# Substitutions in a minibinder for the ribonuclease P protein

The target is the ribonuclease P protein component from Actinomycetaceae.

Target sequence: MLPAVNRLRKSGEFARTIRHGRRSGNSLVVVYFDVEDIIDEADLCTKVGFVVGKKVGNSVIRHTVARKLRHVTRELLPNMKPGTVVVRANPDAAHATSQELLTALTNGLKRSRALNAEQP

Starting binder, 63 residues: QNGLSPEELLEAMLLNLEKDEAEELFEEALRDGVTPEKIMRIIEDEEDPEMYAAIFEKVLARQ

In silico complex, binder last:
């Protein structure tokens, strides 16, 4: 599980992020990023949620994909901008390794402008 | 619409929430028109269906 402060917990936030967020897709994932006007500095963090639908596979496959996505997202969190992120798995994610998901997610986050430009 | 059906949203949220957050999620799914039968089928597909069923029964009792 991601840390509690980094989990997208409200269905309305999922819907808003998908509807209004900057969208970036590739063969493995679609990334939506919505920068939030955070009212309180205590909420200056990134909240991430995952959508792994039935097109990806059965329950075992869907939980496996979600676990891999959470794992690789945890490595990326320190470099993500405050706001909400929804990561939707495409059906091909069922066959992807954690490293392939990391690469696809990193690229999707960059294109949706969810990563900080800082770095090195 | 938000690009997810109410059923898809329920399924997604169960992957993202802790078990103690499921009660509010089920209430929301009912408000969005997901039938109790569909919610139970989704619960049966989870890793701990007995626990989710107990939570859902509490939600139904309050409807």
């Amino acid at each position: 599980m991601l840390p509690a402060v980094n989990r997208l917990r409200k269905s309305g936030e999922f819907a808003r992020t998908i509807r209004h967020g900057r969208r970036s897709g590739n063969s493995l994932v679609v990334v939506y990023f919505d920068v939030e006007d955070i009212i309180d500095e205590a909420d200056l963090c990134t909240k991430v949620g995952f959508v792994v639908g039935k097109k990806v596979g059965n329950s075992v496959i869907r939980h496996t994909v979600a676990r891999k996505l959470r794992h690789v997202t945890r490595e990326l969190l320190p470099n993500m901008k405050p706001g909400t992120v929804v990561v939707r798995a495409n059906p091909d994610a069922a066959h992807a390794t954690s490293q392939e998901l990391l690469t696809a997610l990193t690229n999707g986050l960059k294109r949706s402008r969810a990563l900080n430009a800082e770095q090195p | 619409q938000n690009g997810l059906s109410p059923e898809e949203l329920l399924e997604a949220m169960l992957l993202n929430l802790e078990k103690d957050e499921a009660e509010e999620l089920f209430e929301e799914a009912l408000r969005d028109g997901v039938t109790p039968e569909k919610i139970m089928r989704i619960i049966e597909d989870e890793e701990d269906p007995e626990m989710y069923a107990a939570i859902f029964e509490k939600v139904l009792a309050r409807q």

Every structure and binding change here is a computational prediction, not a measurement.

## Step 1: Gly3 to Glu

Is changing the binder's Gly3 to Glu worth it?

Result: Probably, yes. A gain in binding is predicted. Gly3, in the opening loop, only grazes the target's Arg88. Glutamate forms a salt bridge with target Arg19, and the binder's Asn2 gains a backbone hydrogen bond to Arg88. The acid seems to anchor the loop to a positively charged surface. This design becomes the running best.

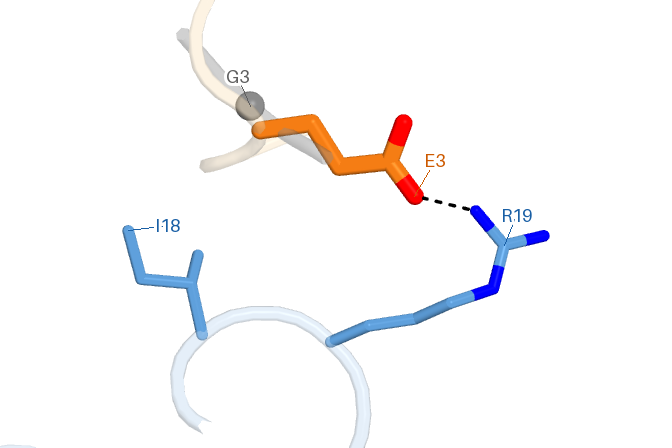
Gly3 to Glu near target Ile18 and Arg19, with the old residue gray, the new one orange and the target's residues blue. Only one of the repeated predictions is pictured each time, with dashes for its possible hydrogen bonds; only those that persist from model to model count as bonds in the text.

## Step 2: Glu3 to Asp, Met13 to Ser, Leu17 to Phe

What's the likely effect of these three substitutions?

Result: Likely a large loss in binding, with no reliable placement of the binder. Previously, Glu3 pairs with target Arg19, Met13 in helix 1 lies across target Arg9, Lys10, Ser11 and Phe14, and loop residue Leu17 rests on Arg9. Serine is probably too small to replace methionine, though any of the three could be responsible.

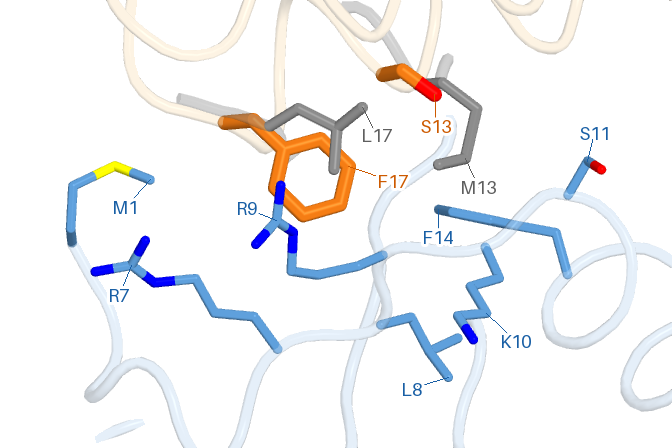
Leu17 to Phe and Met13 to Ser near target Arg9, Lys10, Ser11 and Phe14.

## Step 3: Glu11 to Asp

Does this variant bind less well than the running best?

Result: No, it is predicted to bind about as well. The shorter acid in helix 1 trades a salt bridge with target Lys54 for one with target Arg62, apparently an even exchange. The running best keeps Glu11.

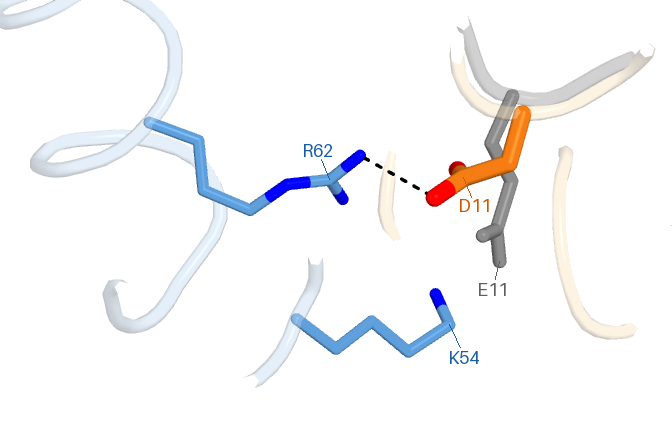
Glu11 to Asp with target Lys54 and Arg62.

## Step 4: Glu21 to Asp, Asp45 to Ala, Glu47 to Asp

Does this set strengthen or weaken the complex?

Result: It weakens the modelled complex greatly. Shortening Glu21 in helix 2 breaks its salt bridges with target Arg7 and Arg9. Ala45 keeps a backbone hydrogen bond to target Ser59 but cannot pair with Arg62. Asp47 still touches target His63 but loses the bridge to Arg67. The binder's Asn2 also releases target Arg88. Together, the lost charge pairs plausibly explain the drop.

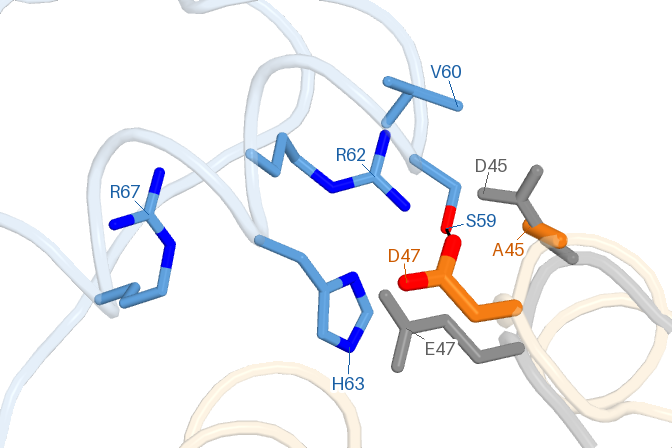
Glu47 to Asp and Asp45 to Ala near target Ser59, Arg62, His63 and Arg67.

## Step 5: Asn2 to Glu, Glu3 to Trp, Asn16 to Trp

Good idea or bad idea for binding?

Result: Bad idea; predicted binding drops sharply, and the binder's position becomes uncertain. In the running best, Asn2 and Glu3 hold target Arg88 and Arg19. Asn16, in helix 1, nestles against target Phe14, Gly49 and Phe50 and hydrogen bonds to the Phe50 backbone. Tryptophan removes the charge at position 3 and may crowd position 16, but the effects can't be separated.

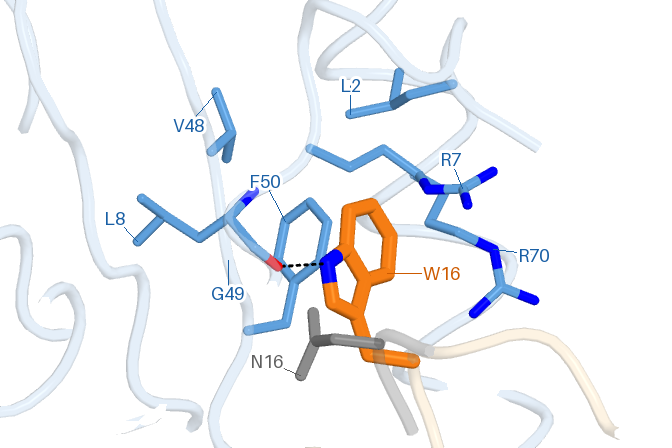
Asn16 to Trp near target Arg7, Gly49, Phe50 and Arg70.

## Step 6: Ala54 to Arg

Is an arginine at binder position 54 worth having?

Result: Not for binding; little change is expected. Neither residue at this spot in helix 4 makes lasting contact with the target, so the running best stands.

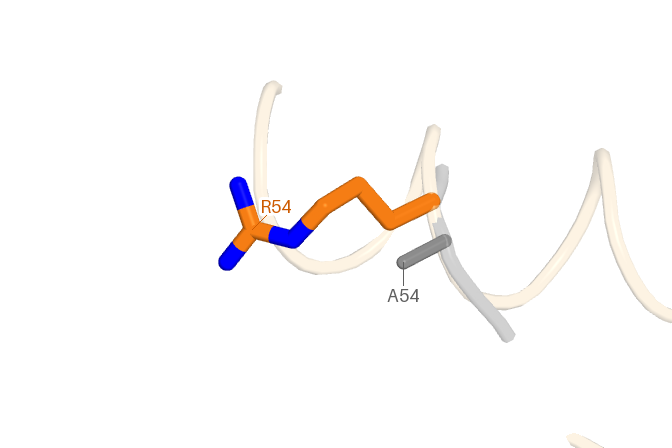
Ala54 to Arg, with no target residue close enough to draw.

## Step 7: Asn16 to Phe

What's the likely effect of phenylalanine here?

Result: Likely a large loss in binding. The ring touches target Phe50, Val52, Ala66 and Arg70, but gives up Phe14, Gly49 and the hydrogen bond to the Phe50 backbone. The binder's Glu18 and Glu47 also lose their salt bridges with target Arg7 and Arg67. Bulk seems a poor substitute for a well-placed amide.

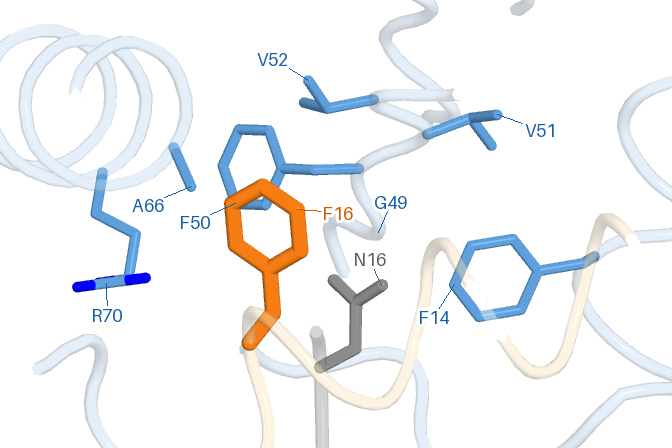
Asn16 to Phe among target Phe14, Gly49, Phe50, Val52, Ala66 and Arg70.

## Step 8: Glu28 to Asn

Does the Asn28 variant bind less well than the running best?

Result: Yes, less well, according to the prediction. Glu28 in helix 2 hydrogen bonds to target Ser11, and that contact disappears. The neutral asparagine is probably too short to reach.

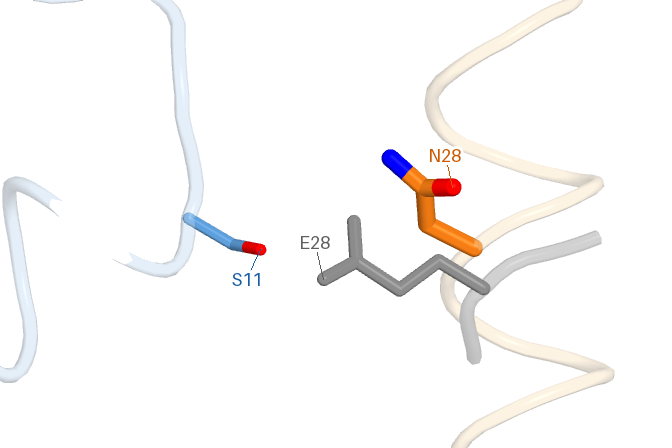
Glu28 to Asn beside target Ser11.

## Step 9: Asn16 to Leu

Does leucine strengthen or weaken the complex?

Result: It is predicted to weaken it greatly. Leucine still fits against target Phe14, Gly49 and Phe50, and adds contact with Arg7, including a backbone hydrogen bond. The binder's Leu4, Ala12 and Leu15 gain nonpolar contacts too. But the hydrogen bond to the Phe50 backbone is gone. Since leucine is close to asparagine in size, this suggests that the polar group itself matters.

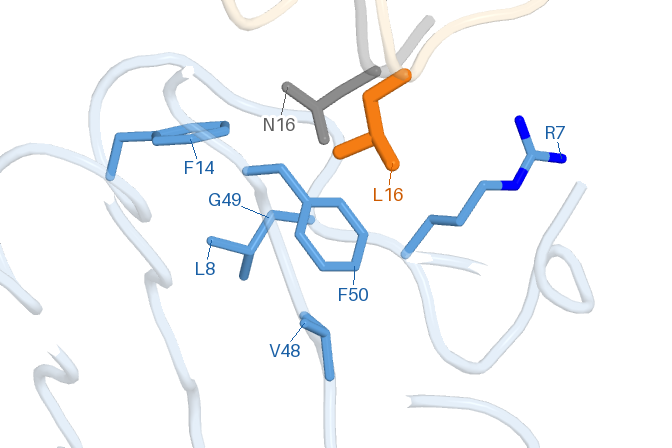
Asn16 to Leu near target Arg7, Phe14, Gly49 and Phe50.

## Step 10: Leu9 to Phe

Is a ring at binder position 9 a good idea or a bad one?

Result: A bad one; computed binding drops. Leu9 in helix 1 touches target Ser11 and Phe14, and phenylalanine adds Lys10. However, the binder's Met13 loses Lys10 and Ser11, and its Asn16 loses Phe14. The ring appears to displace its neighbours.

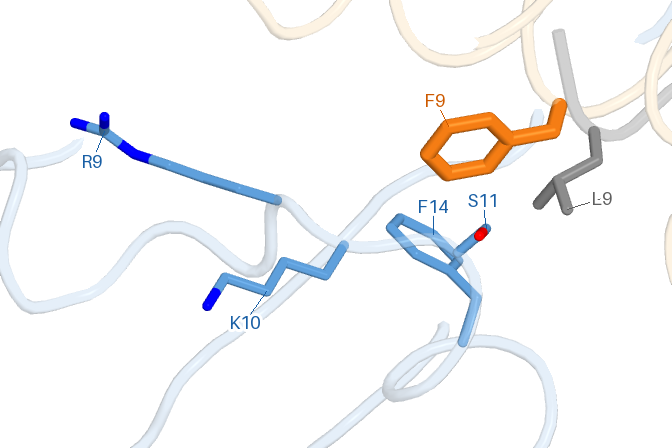
Leu9 to Phe near target Lys10, Ser11 and Phe14.

## Step 11: Glu11 to Leu, Leu17 to Ala, Glu18 to Phe

Are these three substitutions worth making?

Result: Probably not; binding is predicted to fall steeply, and no dependable bound arrangement emerges. Beforehand, Glu11 pairs with target Lys54, Leu17 covers target Arg9, and Glu18 touches target Met1 and pairs with Arg7. Replacing acids with greasy side chains probably suits this basic surface poorly, though the smaller Ala17 may contribute.

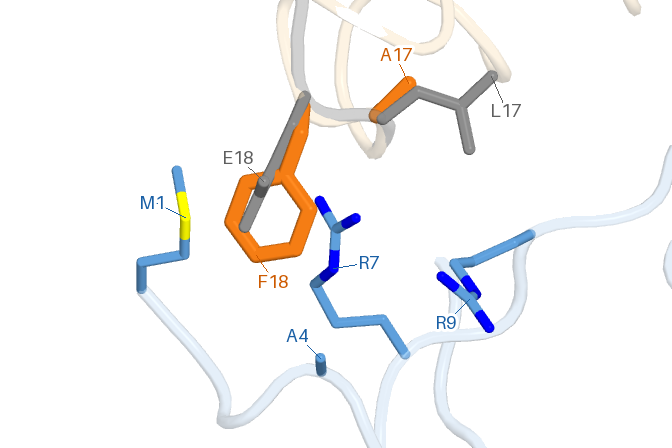
Glu18 to Phe and Leu17 to Ala near target Met1, Arg7 and Arg9.

## Step 12: Glu11 to Asp, Leu15 to Met, Leu17 to Val

What's the likely effect of this combination?

Result: Likely a gain in binding. Asp11 again switches from target Lys54 to Arg62. In helix 1, Leu15 touches target Val52 and His63 and makes a backbone hydrogen bond to Arg70, whereas the flexible Met15 lies along Arg62 and His63. Val17 keeps the contact with target Arg9, which the binder's Glu21 now also leans against. The binder's Asp45 and Glu46 lose their polar links to target Arg62 and His63.

Asp11 alone makes little difference, hinting that the other substitutions or their combination matter, but the contacts don't settle why. All three enter the running best.

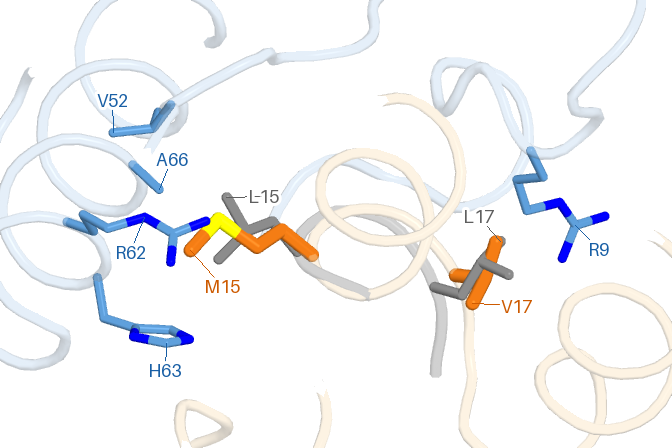
Leu15 to Met and Leu17 to Val near target Arg9, Val52, Arg62 and His63.

## Step 13: Leu9 to Phe, Asp11 to Glu, Glu21 to Tyr

Does this variant bind less well than the running best?

Result: Yes, far less well in the model. Phe9 keeps target Ser11 and Phe14, but the binder's Met13 again loses Lys10 and Ser11, echoing step 10. Glu11 returns from target Arg62 to Lys54. Tyr21 still touches target Arg9 but replaces the salt bridge with a hydrogen bond, and the binder's Asn2 lets go of target Arg88. Crowding and lost charge may both count.

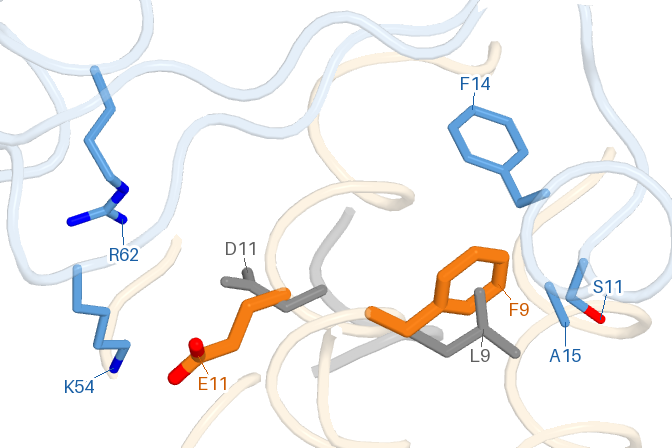
Leu9 to Phe and Asp11 to Glu near target Ser11, Phe14, Lys54 and Arg62.

## Step 14: Leu4 to Phe, Met15 to Glu, Asn16 to Glu

Do these strengthen or weaken the complex?

Result: They weaken it greatly in the prediction, which cannot place the binder with confidence. In the running best, loop residue Leu4 sits on target Ile18 and Val51, Met15 lies along target Arg62 and His63, and Asn16 bonds to the target's Phe50 backbone. Charges may be costly in such closely packed positions, although no single substitution can be blamed.

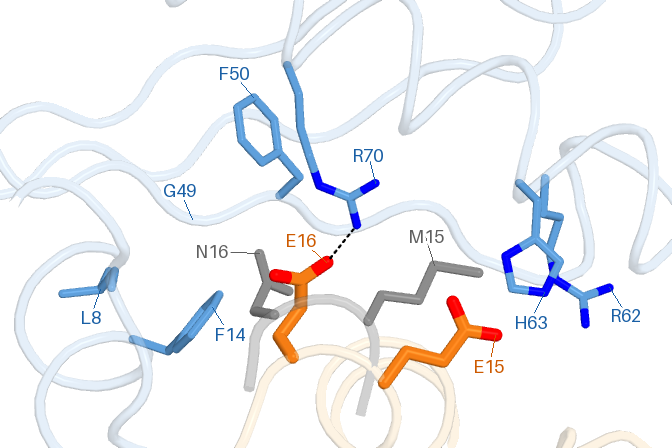
Asn16 to Glu and Met15 to Glu near target Phe14, Phe50, Arg62 and His63.

## Step 15: Leu4 to Phe, Glu28 to Ala, Glu47 to Met

Good idea or bad idea?

Result: Bad idea; expected binding drops a long way. Phe4 touches the same target Ile18 and Val51 as leucine. Met47 keeps target His63 and adds Val60, while the binder's Met15 gains Val52. Against that, Ala28 loses the hydrogen bond to target Ser11, the binder's Asn2 releases Arg88, and its Glu21 lies less closely against Arg9. Step 8 suggests that removing Glu28 explains part of the drop.

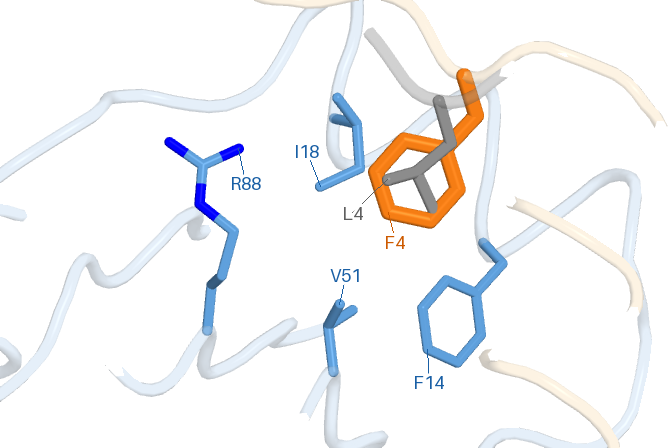
Leu4 to Phe near target Ile18 and Val51.

## Step 16: Asn2 to Asp, Leu25 to His, Lys38 to Thr

Is this trio worth it?

Result: Probably, yes. Binding is predicted to improve. Asp2 keeps the backbone hydrogen bond to target Arg88 and settles against Arg23 and Tyr32, forming a salt bridge with the first and a hydrogen bond with the second. In helix 2, Leu25 only brushes target Ser11, while His25 hydrogen bonds to the Arg9 backbone. Position 38 in helix 3 stays clear of the target.

Elsewhere, the binder's Met15 gains target Val52 and Ala66, and its Asp45 pairs with Lys54, while its Leu9 and Ala12 lose Phe14 and Val51. The new polar contacts plausibly drive the gain, though no substitution is tested alone. All three join the running best.

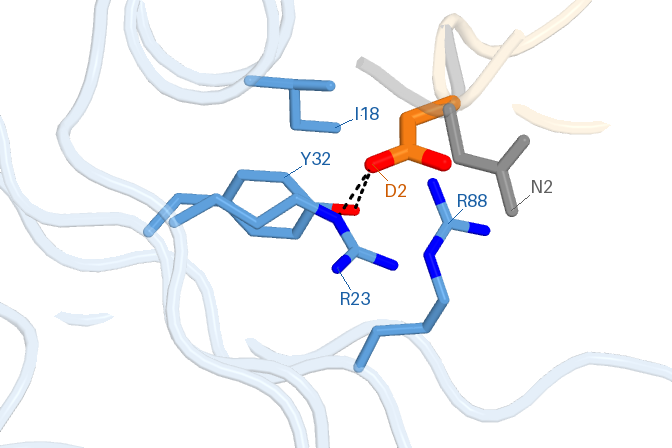
Asn2 to Asp near target Arg23, Tyr32 and Arg88.

## Step 17: Asn16 to Asp

What's the likely effect of aspartate here?

Result: Likely a large loss in binding. Asp16 gains a salt bridge with target Arg70 and a backbone hydrogen bond to Arg7, but leaves Phe14, Gly49 and Phe50. The binder's Ala12 regains target Val51, while its Met15 loses Val52 and Ala66 and its Val17 loses Arg9. Aspartate has asparagine's shape without its side-chain hydrogen bond donor, which the target's Phe50 backbone probably needs.

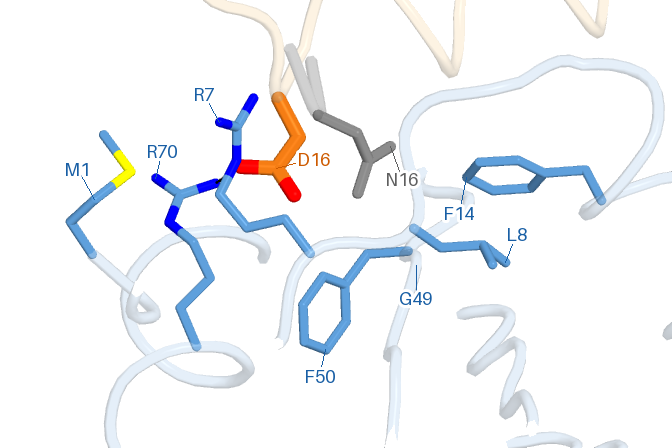
Asn16 to Asp near target Arg7, Phe14, Gly49, Phe50 and Arg70.

## The overall best design

The best design comes from step 16 and also carries the substitutions from steps 1 and 12. Its interface is confidently modelled, and it is predicted to bind far better than the starting binder.

Final sequence: QDELSPEELLDAMLMNVEKDEAEEHFEEALRDGVTPETIMRIIEDEEDPEMYAAIFEKVLARQ

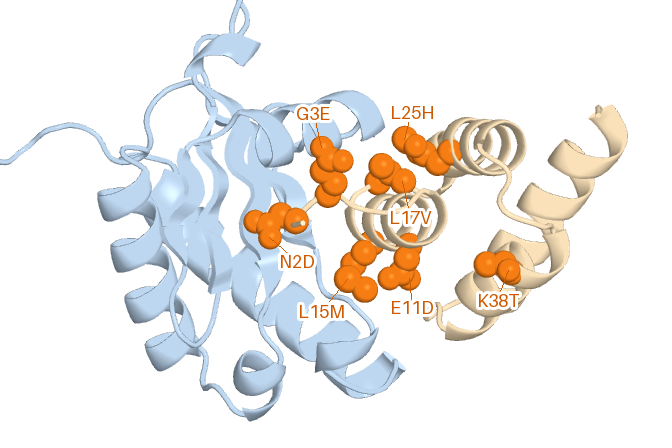
The final complex, with the target pale blue, the binder pale orange and side chains that differ from the start as orange spheres.

## What this target wants from a binder

Most clearly, the predictions favor asparagine at binder position 16, hydrogen bonded to the target's Phe50 backbone. Phenylalanine, leucine and aspartate each lose that bond and much predicted binding.

Around it, they favor nonpolar side chains without rings: Leu4 on target Ile18 and Val51, Leu9 by Ser11, Met13 across Arg9 to Ser11 and Phe14, Met15 among Val52, Arg62, His63 and Ala66, and Val17 on Arg9. Of these, only position 9 is tested alone.

They also favor acids facing the target's basic residues. The binder's Asp2, Glu3, Asp11, Glu18, Glu21, Glu24 and Asp45 pair with target Arg23, Arg19, Arg62, Arg7, Arg9, Lys10 and Lys54, respectively. Either acid serves at position 11. The binder's Glu28 and His25 add hydrogen bonds to target Ser11 and the Arg9 backbone.

The predictions argue against replacing the binder's Asn16, enlarging Leu9 to a ring, shortening Glu28, or stripping away several interface acids at once. Extra contacts seem to help little when they displace the ones already holding the binder in place.